Varying a nanobody against arsenate reductase

The target is a bacterial arsenate reductase: MTVSILHNPRCSKSRATLALLDEHDVKVDVILYLEDTPSVDELKSIISKLGIEAHELIRFNESVAGDLGIKTTDERSQQEWIELMVNNPILIERPVVISSDKAAIGRPPENVLDII

The starting nanobody, numbered sequentially along its chain, is: EVQLVESGGGLVQPGGSLTLSCAASGSTSSIKWRAWYRQAPGKKRELVAEIVGKRIRTYMDSVKGRFTISRDNAKNSVYLQMNSLRAEDTAVYYCAAASIYTEDPSGWHWGQGTLVTVSS

A model of the two together, with the target as the first chain:
């Protein structure tokens, strides 16, 4: 089974999730999403697999969120939230593990065991 | 306390190859994340490659297909095989180590650095 992971090497949860996948002998395609950001369509697909709304994938505590003036209570379309994340990839919550039909956020890392 | 010692840097012509080594010593039982970073003059220190667990390896885009990170647990060492070197690869290369749970880079362990110069 091969999964993809949206990975930030500076993030301990992201590293811990990779270590957990390795322990279970899962084949992993690592995406450094800050350099190789998903397209709007790809991120839309990921959010659908997660079963969440787009704003739930946003890291509102990032300084960029403050610079943009965005808040958890803002009313925007799903498309608008997705475009914000694609244009400002630091806003994307990580790690995200994606299989062919499911996705999970590795917070805690053990959440990804449900989709492998 | 963890100590990291890099070696293998030097002067090489474009297209050449080098192997960097990073030996870890001290209290290494919790150190499960190893990486190579580099810093060119006037630039920020940037990730080159990392290794997590036995087989997960991640590379920055500009080095994919040219650099290979590997690990020898018996020697408590990681290596960076650098092939097809370019002038843009000139930098001081640092190895880094941490537990997978250490979030702040100020809590990471760093080596002293080894200079790689790619020049005709």

The structures and effects described here are a model's predictions, plausible but untested by experiment.

How does E50S rate as a change to the binder? Very harmful, the model predicts. Glu50, in the binder's CDR2 loop, hydrogen bonds to the target's His7 and rests against its Pro9. With serine there, the model cannot place the binder reliably. Serine can form hydrogen bonds too, but is probably too short to reach this partner. The starting sequence remains the working design.

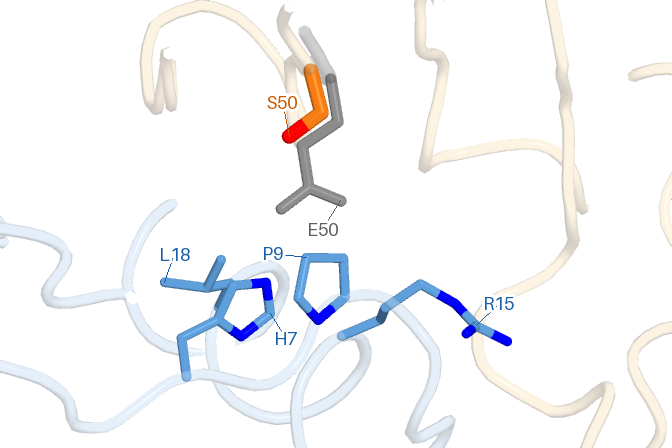
E50S near the target's His7 and Pro9, with the old side chain in gray, the new one in orange and target residues in blue. Here and below, any dashes link polar atoms that lie close in one sampled model; only those that persist from model to model count as bonds in the text.

Is the variant with R55N and I100V expected to bind worse? No, better. In CDR2, Asn55 keeps the backbone hydrogen bond that arginine made to the target's Asp22. In CDR3, the smaller Val100 still sits against the target's helix at Arg15, Ala16 and Ala19. These unchanged contacts don't explain the gain, and neither mutation can be credited alone. Both enter the working design.

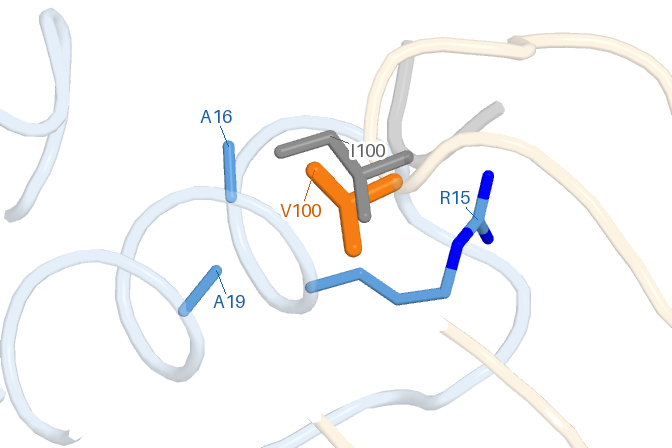
I100V beside the target's Arg15, Ala16 and Ala19.

Do E50R, I56V and Y59G together make a weaker binder in the model? Yes, far weaker, with no dependable placement on the target. In the working design, Ile56 lies against the target's Leu18, Asp22 and Val28, while Tyr59 only grazes its Leu32. Replacing the binder's Glu50 with a long, positive arginine could spoil the bond to the target's His7, and glycine could loosen CDR2, but these effects cannot be separated here. None of the mutations is kept.

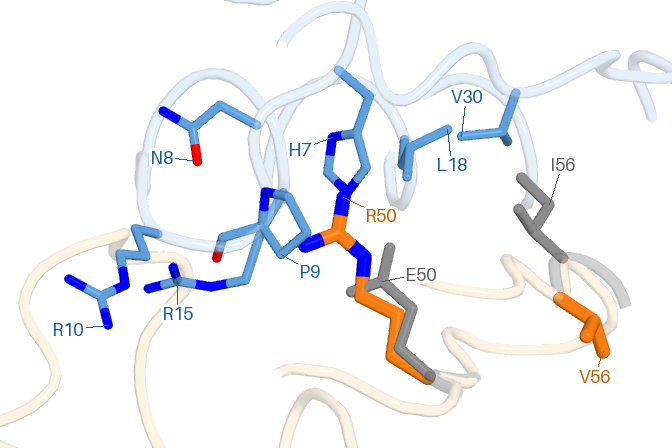
I56V and E50R laid onto the earlier design's pose, near the target's His7, Pro9, Leu18 and Val30.

Is E50D predicted to make the binder stick better? No, it makes modelled binding worse. Aspartate keeps the negative charge but is one carbon shorter. The hydrogen bond to the target's His7 disappears, and the side chain now only brushes that residue and nearby Pro9. Together with the serine result, this suggests that position 50 needs reach, and that charge alone is not enough. Glu50 stays.

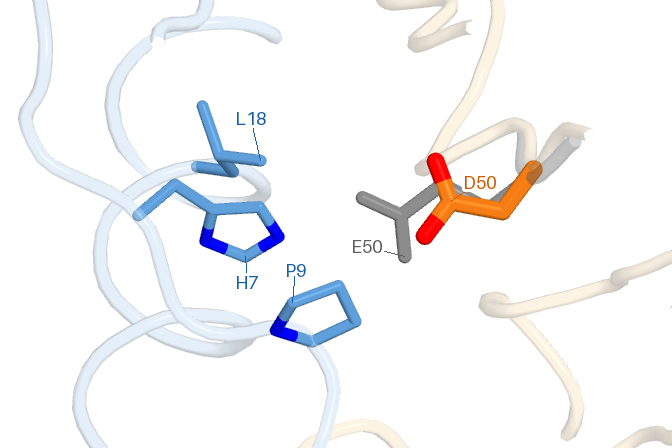
E50D with the target's His7, Pro9 and Leu18.

What should we expect S99D to do to the strength of binding? Probably nothing, according to the model. Ser99 in CDR3 makes only glancing contact with the target's Arg15, and so does aspartate. An acid near an arginine can look attractive, but a salt bridge needs the charged groups to meet, and none forms here. The working design keeps Ser99.

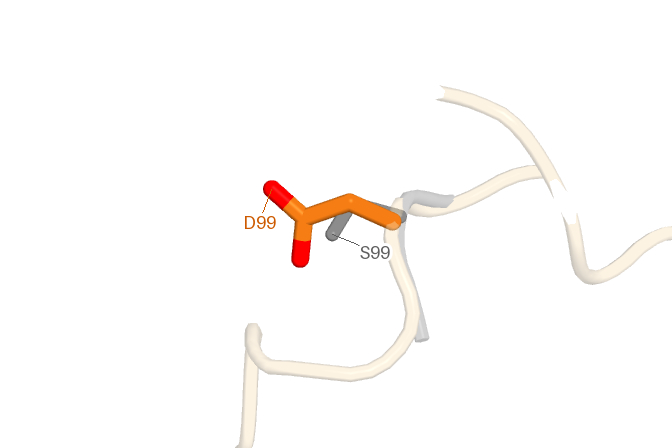
S99D, with no target residue close enough to be drawn.

True or false: the I56L variant and the working design are predicted to bind about equally? False; the variant is expected to bind worse. Leucine touches the same target residues as isoleucine: Leu18, Asp22 and Val28. However, the binder's Asn55 loses its backbone hydrogen bond to the target's Asp22, and the binder's Asp61 comes close to a like charge, the target's Glu35. Leucine branches farther from the backbone than isoleucine, which may shift how CDR2 sits. Ile56 is retained.

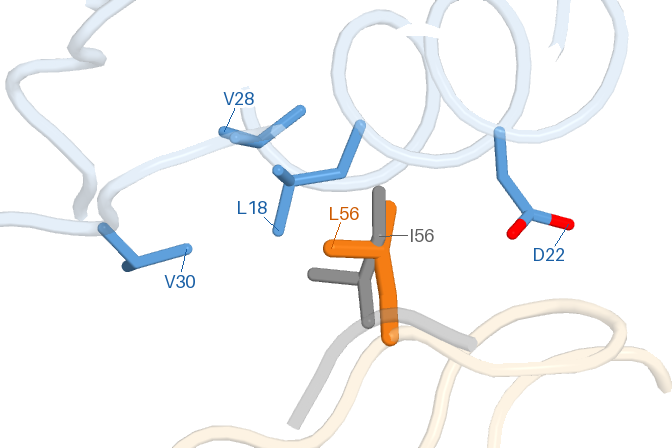
I56L among the target's Leu18, Asp22, Val28 and Val30.

How should V52I be rated for predicted binding? Beneficial, most likely. Val52 in CDR2 lies against Leu18 and Ala19 on the target's helix. Isoleucine keeps those contacts and, with its extra carbon, also reaches the target's Arg15. Fuller nonpolar packing plausibly accounts for the gain, which comes even though the binder's Asp61 again approaches the target's Glu35. Ile52 joins the working design.

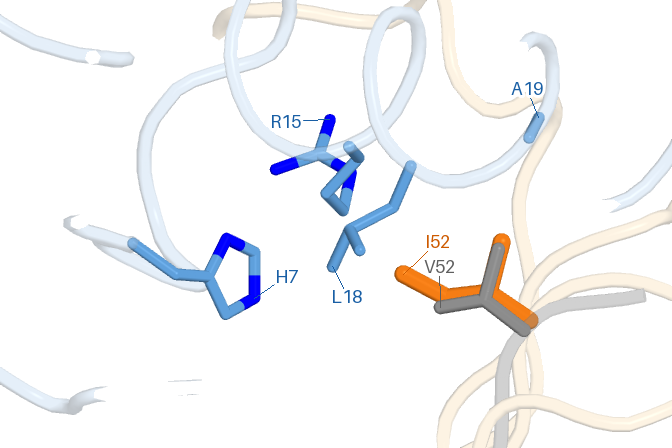
V52I with the target's His7, Arg15, Leu18 and Ala19.

Is a variant carrying A98S, E103D and W108Y, all in CDR3, predicted to bind worse? Yes, worse. Position 98 has no lasting target contact either way. Asp103 keeps glutamate's hydrogen bond and packing with the target's Ser12 but lacks its salt bridge to Lys13. Tyr108 trades tryptophan's packing against the target's Arg10 for a hydrogen bond to its Arg15. The binder's Lys32 also loses a salt bridge to the target's Glu23. Any of these changes could contribute, and the whole set is left behind.

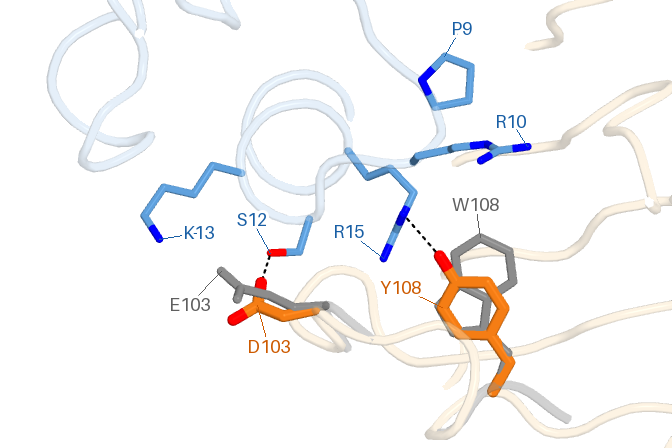
E103D and W108Y near the target's Arg10, Ser12, Lys13 and Arg15.

Does T102V make this a weaker binder in the model? No, predicted binding is essentially unchanged. This CDR3 residue hydrogen bonds to the target's Arg15 through its backbone, which valine does just as threonine did. The side chains are similar in shape, and threonine's hydroxyl appears to add little. Thr102 stays in the working design.

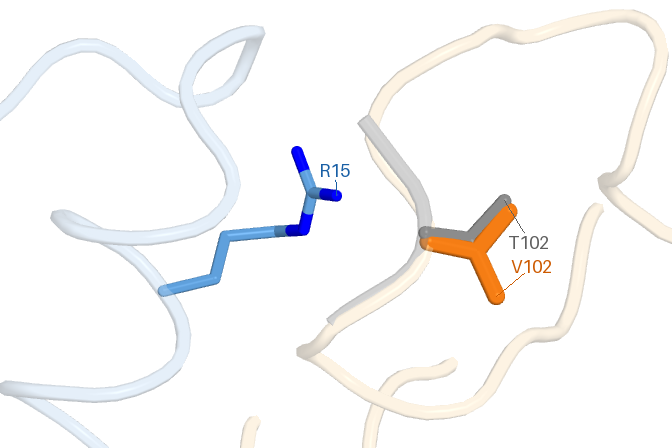
T102V beside the target's Arg15.

Would E103L be expected to help the binder stick? No, it worsens computed binding. The binder's Glu103 hydrogen bonds to and rests against the target's Ser12, and pairs with its positive Lys13. Leucine's side chain offers neither hydrogen bonding nor charge, and merely skims Ser12. The salt bridge from the binder's Lys32 to the target's Glu23 goes too. This spot seems to prefer a polar partner, and the mutation is dropped.

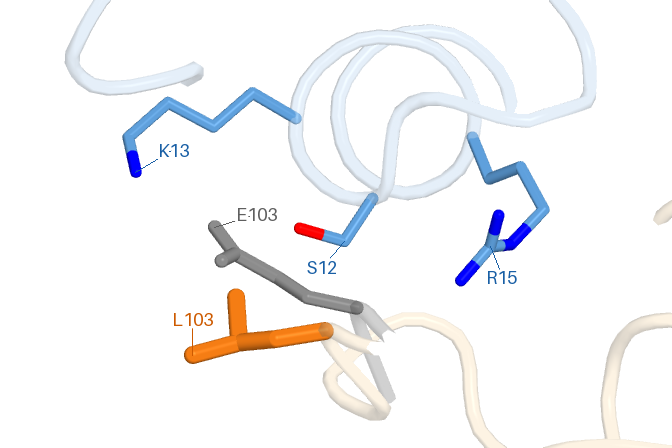
E103L with the target's Ser12, Lys13 and Arg15.

What, if anything, is G53I expected to do to binding? Probably nothing. Gly53 in CDR2 hardly meets the target's Asp22, whereas isoleucine lies against Ala19, Asp22 and Glu23 there. The binder's Lys54 and Ile56 also gain contacts with Asp22. In exchange, the binder's Lys32 loses its salt bridge to Glu23, and its Ile52 comes away from the target's Arg15. The gains and losses may simply cancel. The working design keeps glycine.

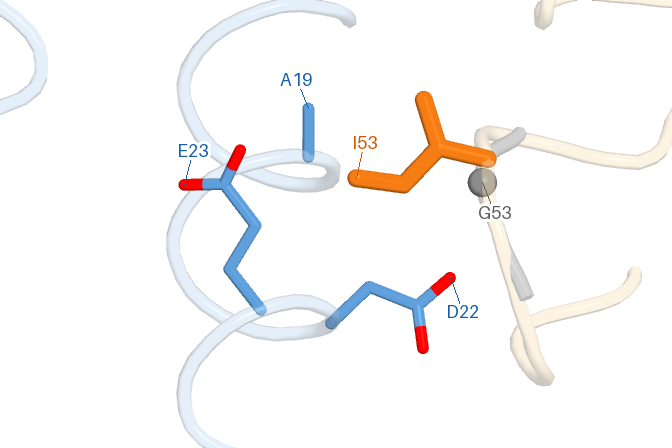
G53I beside the target's Ala19, Asp22 and Glu23.

Is it true that a variant with E50D and I52H matches the working design in predicted binding? False; it is far worse, and the model finds no convincing bound arrangement. Asp50 is already unfavorable alone. Histidine also puts a polar ring where the binder's Ile52 fits against the target's Arg15, Leu18 and Ala19. That may add to the damage, though its effect is not isolated. Neither mutation is carried forward.

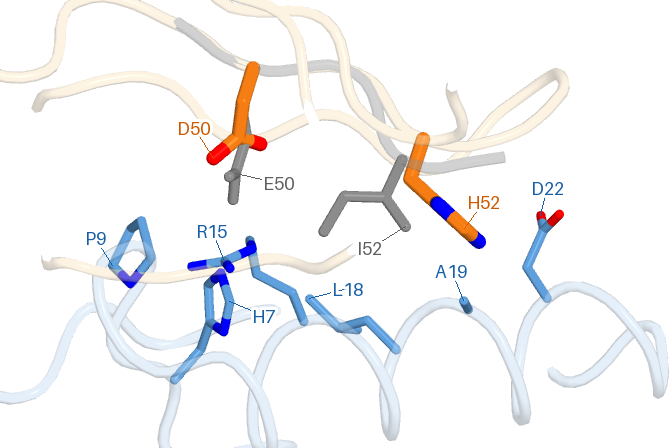
I52H and E50D laid onto the earlier design's pose, near the target's His7, Arg15, Leu18 and Ala19.

How does W33E rate as a modification? Very harmful to predicted binding. Trp33 in CDR1 leans on the target's Arg15, and glutamate turns that contact into a salt bridge. The binder's Tyr101 also reaches the target's Ala19. But the binder's Lys32, Glu50 and Thr58 lose contacts with the target's Glu23, Pro9 and Leu32, respectively. Burying a charge means stripping away its water, and the new pairing may not repay that cost or the disturbance around it. Glutamate is not adopted.

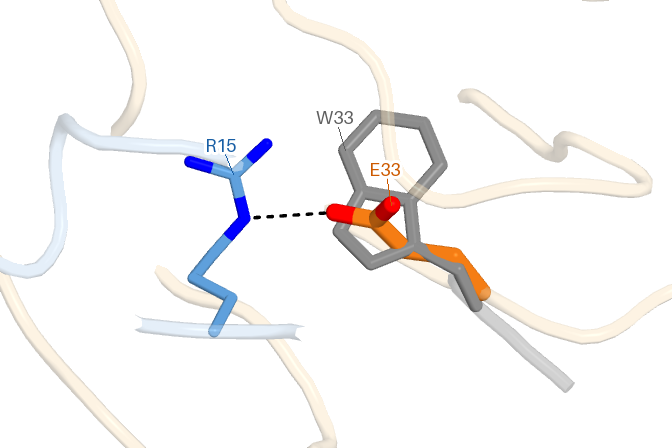
W33E beside the target's Arg15, with the old binder laid onto the new pose.

Is the variant with I52N, N55V and Y101L going to bind worse in the model? Yes, much worse, with no trustworthy complex to inspect. Asparagine puts a polar amide where the binder's Ile52 covers a largely nonpolar patch of helix. Valine may alter the backbone through which the binder's Asn55 bonds to the target's Asp22, and leucine replaces the Tyr101 ring near the target's Ala16. The blame cannot be divided among them, and the working design stands.

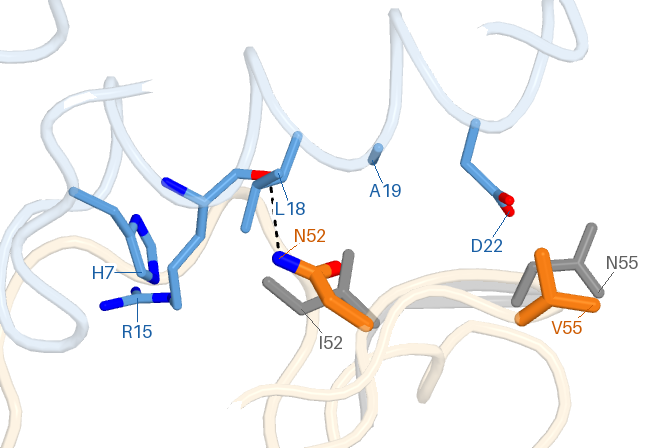
I52N and N55V with the target's Arg15, Leu18, Ala19 and Asp22.

Does W33L make the nanobody a weaker predicted binder? No, a stronger one. Leucine rests against the target's Arg15 as tryptophan did, while the binder's Glu50 and Glu103 stop packing against the target's Pro9 and Ser12, respectively. The contacts therefore don't explain the improvement. Given the glutamate result, one reading is that position 33 suits a nonpolar side chain with less bulk than tryptophan. Leu33 enters the working design.

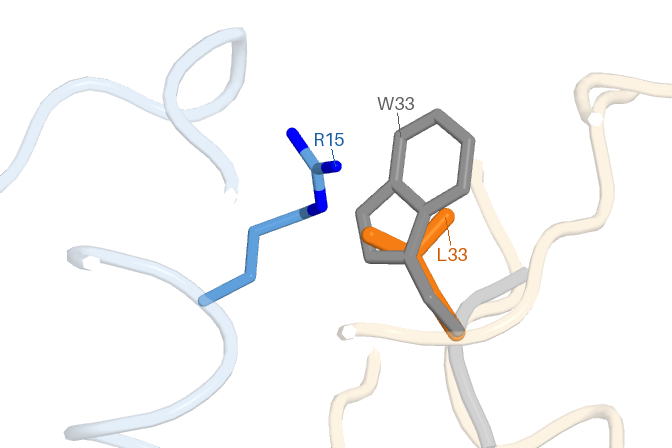
W33L next to the target's Arg15.

Are N55R and W108Y together predicted to make the binder stick better? No, modelled binding stays roughly where it was. Arg55 keeps the backbone bond to the target's Asp22 and adds contacts that include salt bridges to Asp22 and Asp25. The binder's Trp108, by now lying against the target's Arg15, becomes a tyrosine that hydrogen bonds to it. Among other shifts, the binder's Leu33 leaves Arg15 and its Glu103 loses the target's Lys13. Those losses may offset the gains, and salt bridges exposed to water are often worth little. Neither mutation is kept.

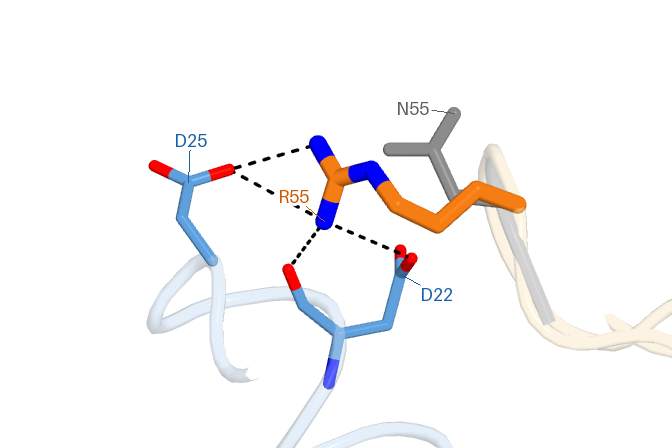
N55R with the target's Asp22 and Asp25.

What would we expect I56V to do to binding strength? Probably nothing, the prediction says. Valine holds on to the target's Leu18 and Asp22 but no longer reaches its Val28, so that contact seems dispensable. Valine and isoleucine both branch right next to the backbone, unlike the less favorable leucine, suggesting that shape matters more than size here. The working design retains Ile56.

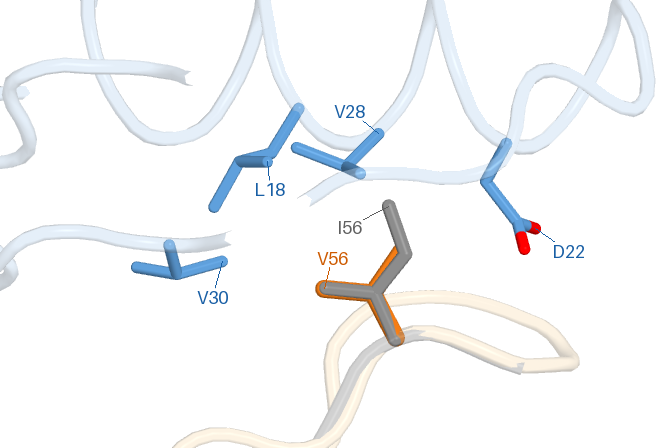
I56V among the target's Leu18, Asp22, Val28 and Val30.

True or false: with E50Q and T102A, predicted binding about equals that of the working design? True. Gln50 has glutamate's length without its charge and still hydrogen bonds to the target's His7, supporting the idea that reach matters most. Ala102 preserves the backbone bond to the target's Arg15. Elsewhere, the binder gains packing against the target's Leu21 and Arg10, while its Leu33 and Glu103 let go of the target's Arg15 and Lys13. The working design is unchanged.

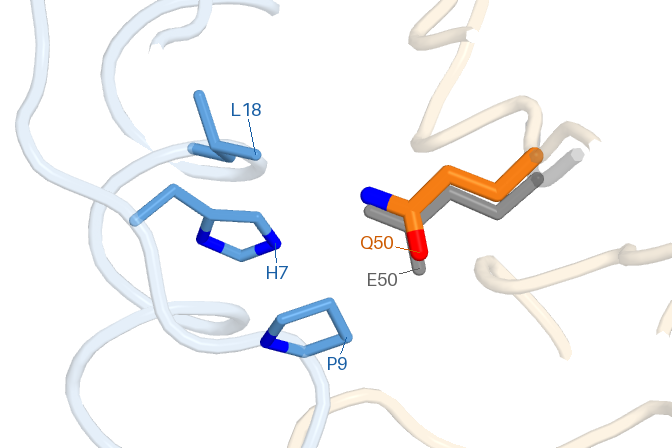
E50Q near the target's His7, Pro9 and Leu18.

How do K32N, T102V and E103D rate as a set? Beneficial, most likely, for predicted binding. In CDR1, Asn32 gives up lysine's salt bridge to the target's Glu23 and only brushes its Ala19. Val102 keeps the backbone bond to the target's Arg15, and Asp103 exchanges a salt bridge with the target's Lys13 for a hydrogen bond to its Ser12. The binder's framework residue Arg45 gains a backbone hydrogen bond to the target's Arg10, while the binder's Leu33 slips off Arg15. T102V alone was neutral earlier and E103D appeared in an unfavorable set, but that doesn't establish K32N as the cause. All three are carried forward.

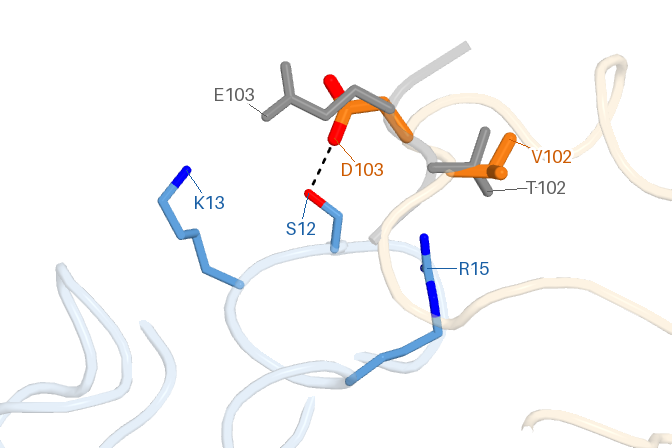
E103D and T102V with the target's Ser12, Lys13 and Arg15.

That variant is the best overall, with a confidently modelled interface and far better predicted binding than the start. It carries K32N, W33L, V52I, R55N, I100V, T102V and E103D: EVQLVESGGGLVQPGGSLTLSCAASGSTSSINLRAWYRQAPGKKRELVAEIIGKNIRTYMDSVKGRFTISRDNAKNSVYLQMNSLRAEDTAVYYCAAASVYVDDPSGWHWGQGTLVTVSS

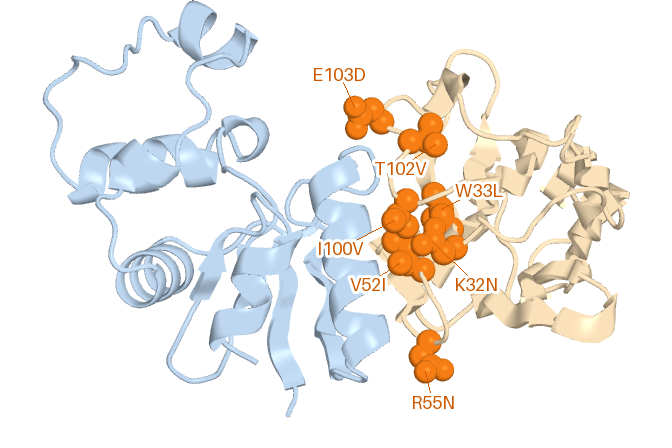
The whole final complex, with the target in pale blue, the binder in pale orange and side chains that differ from the start as orange spheres.

The predictions favor a binder that covers the target's helix from Arg15 to Asp22 with well-fitted nonpolar side chains. That means isoleucine at binder position 52 and isoleucine or valine at 56, with Val100 and Tyr101 alongside. Nearby, at binder position 33, leucine is preferred to tryptophan. The binder's Leu47 extends the packing to the target's Pro9, and its Thr58 to the target's Val30 and Leu32, though neither was varied.

Around that patch, the predictions favor polar groups that can reach their partners: glutamate, or apparently glutamine, at binder position 50 for the target's His7, and an acidic residue at 103 for the target's Ser12 or Lys13. Binder positions 55 and 102 bond through their backbones and tolerate more than one side chain. The changes to avoid are a shorter residue at 50, glutamate at 33, leucine at 56 or 103, and probably polar residues at 52, which appear only alongside other mutations. Extra salt bridges are no guarantee of better predicted binding to this target, where side chain length and shape seem to count for more.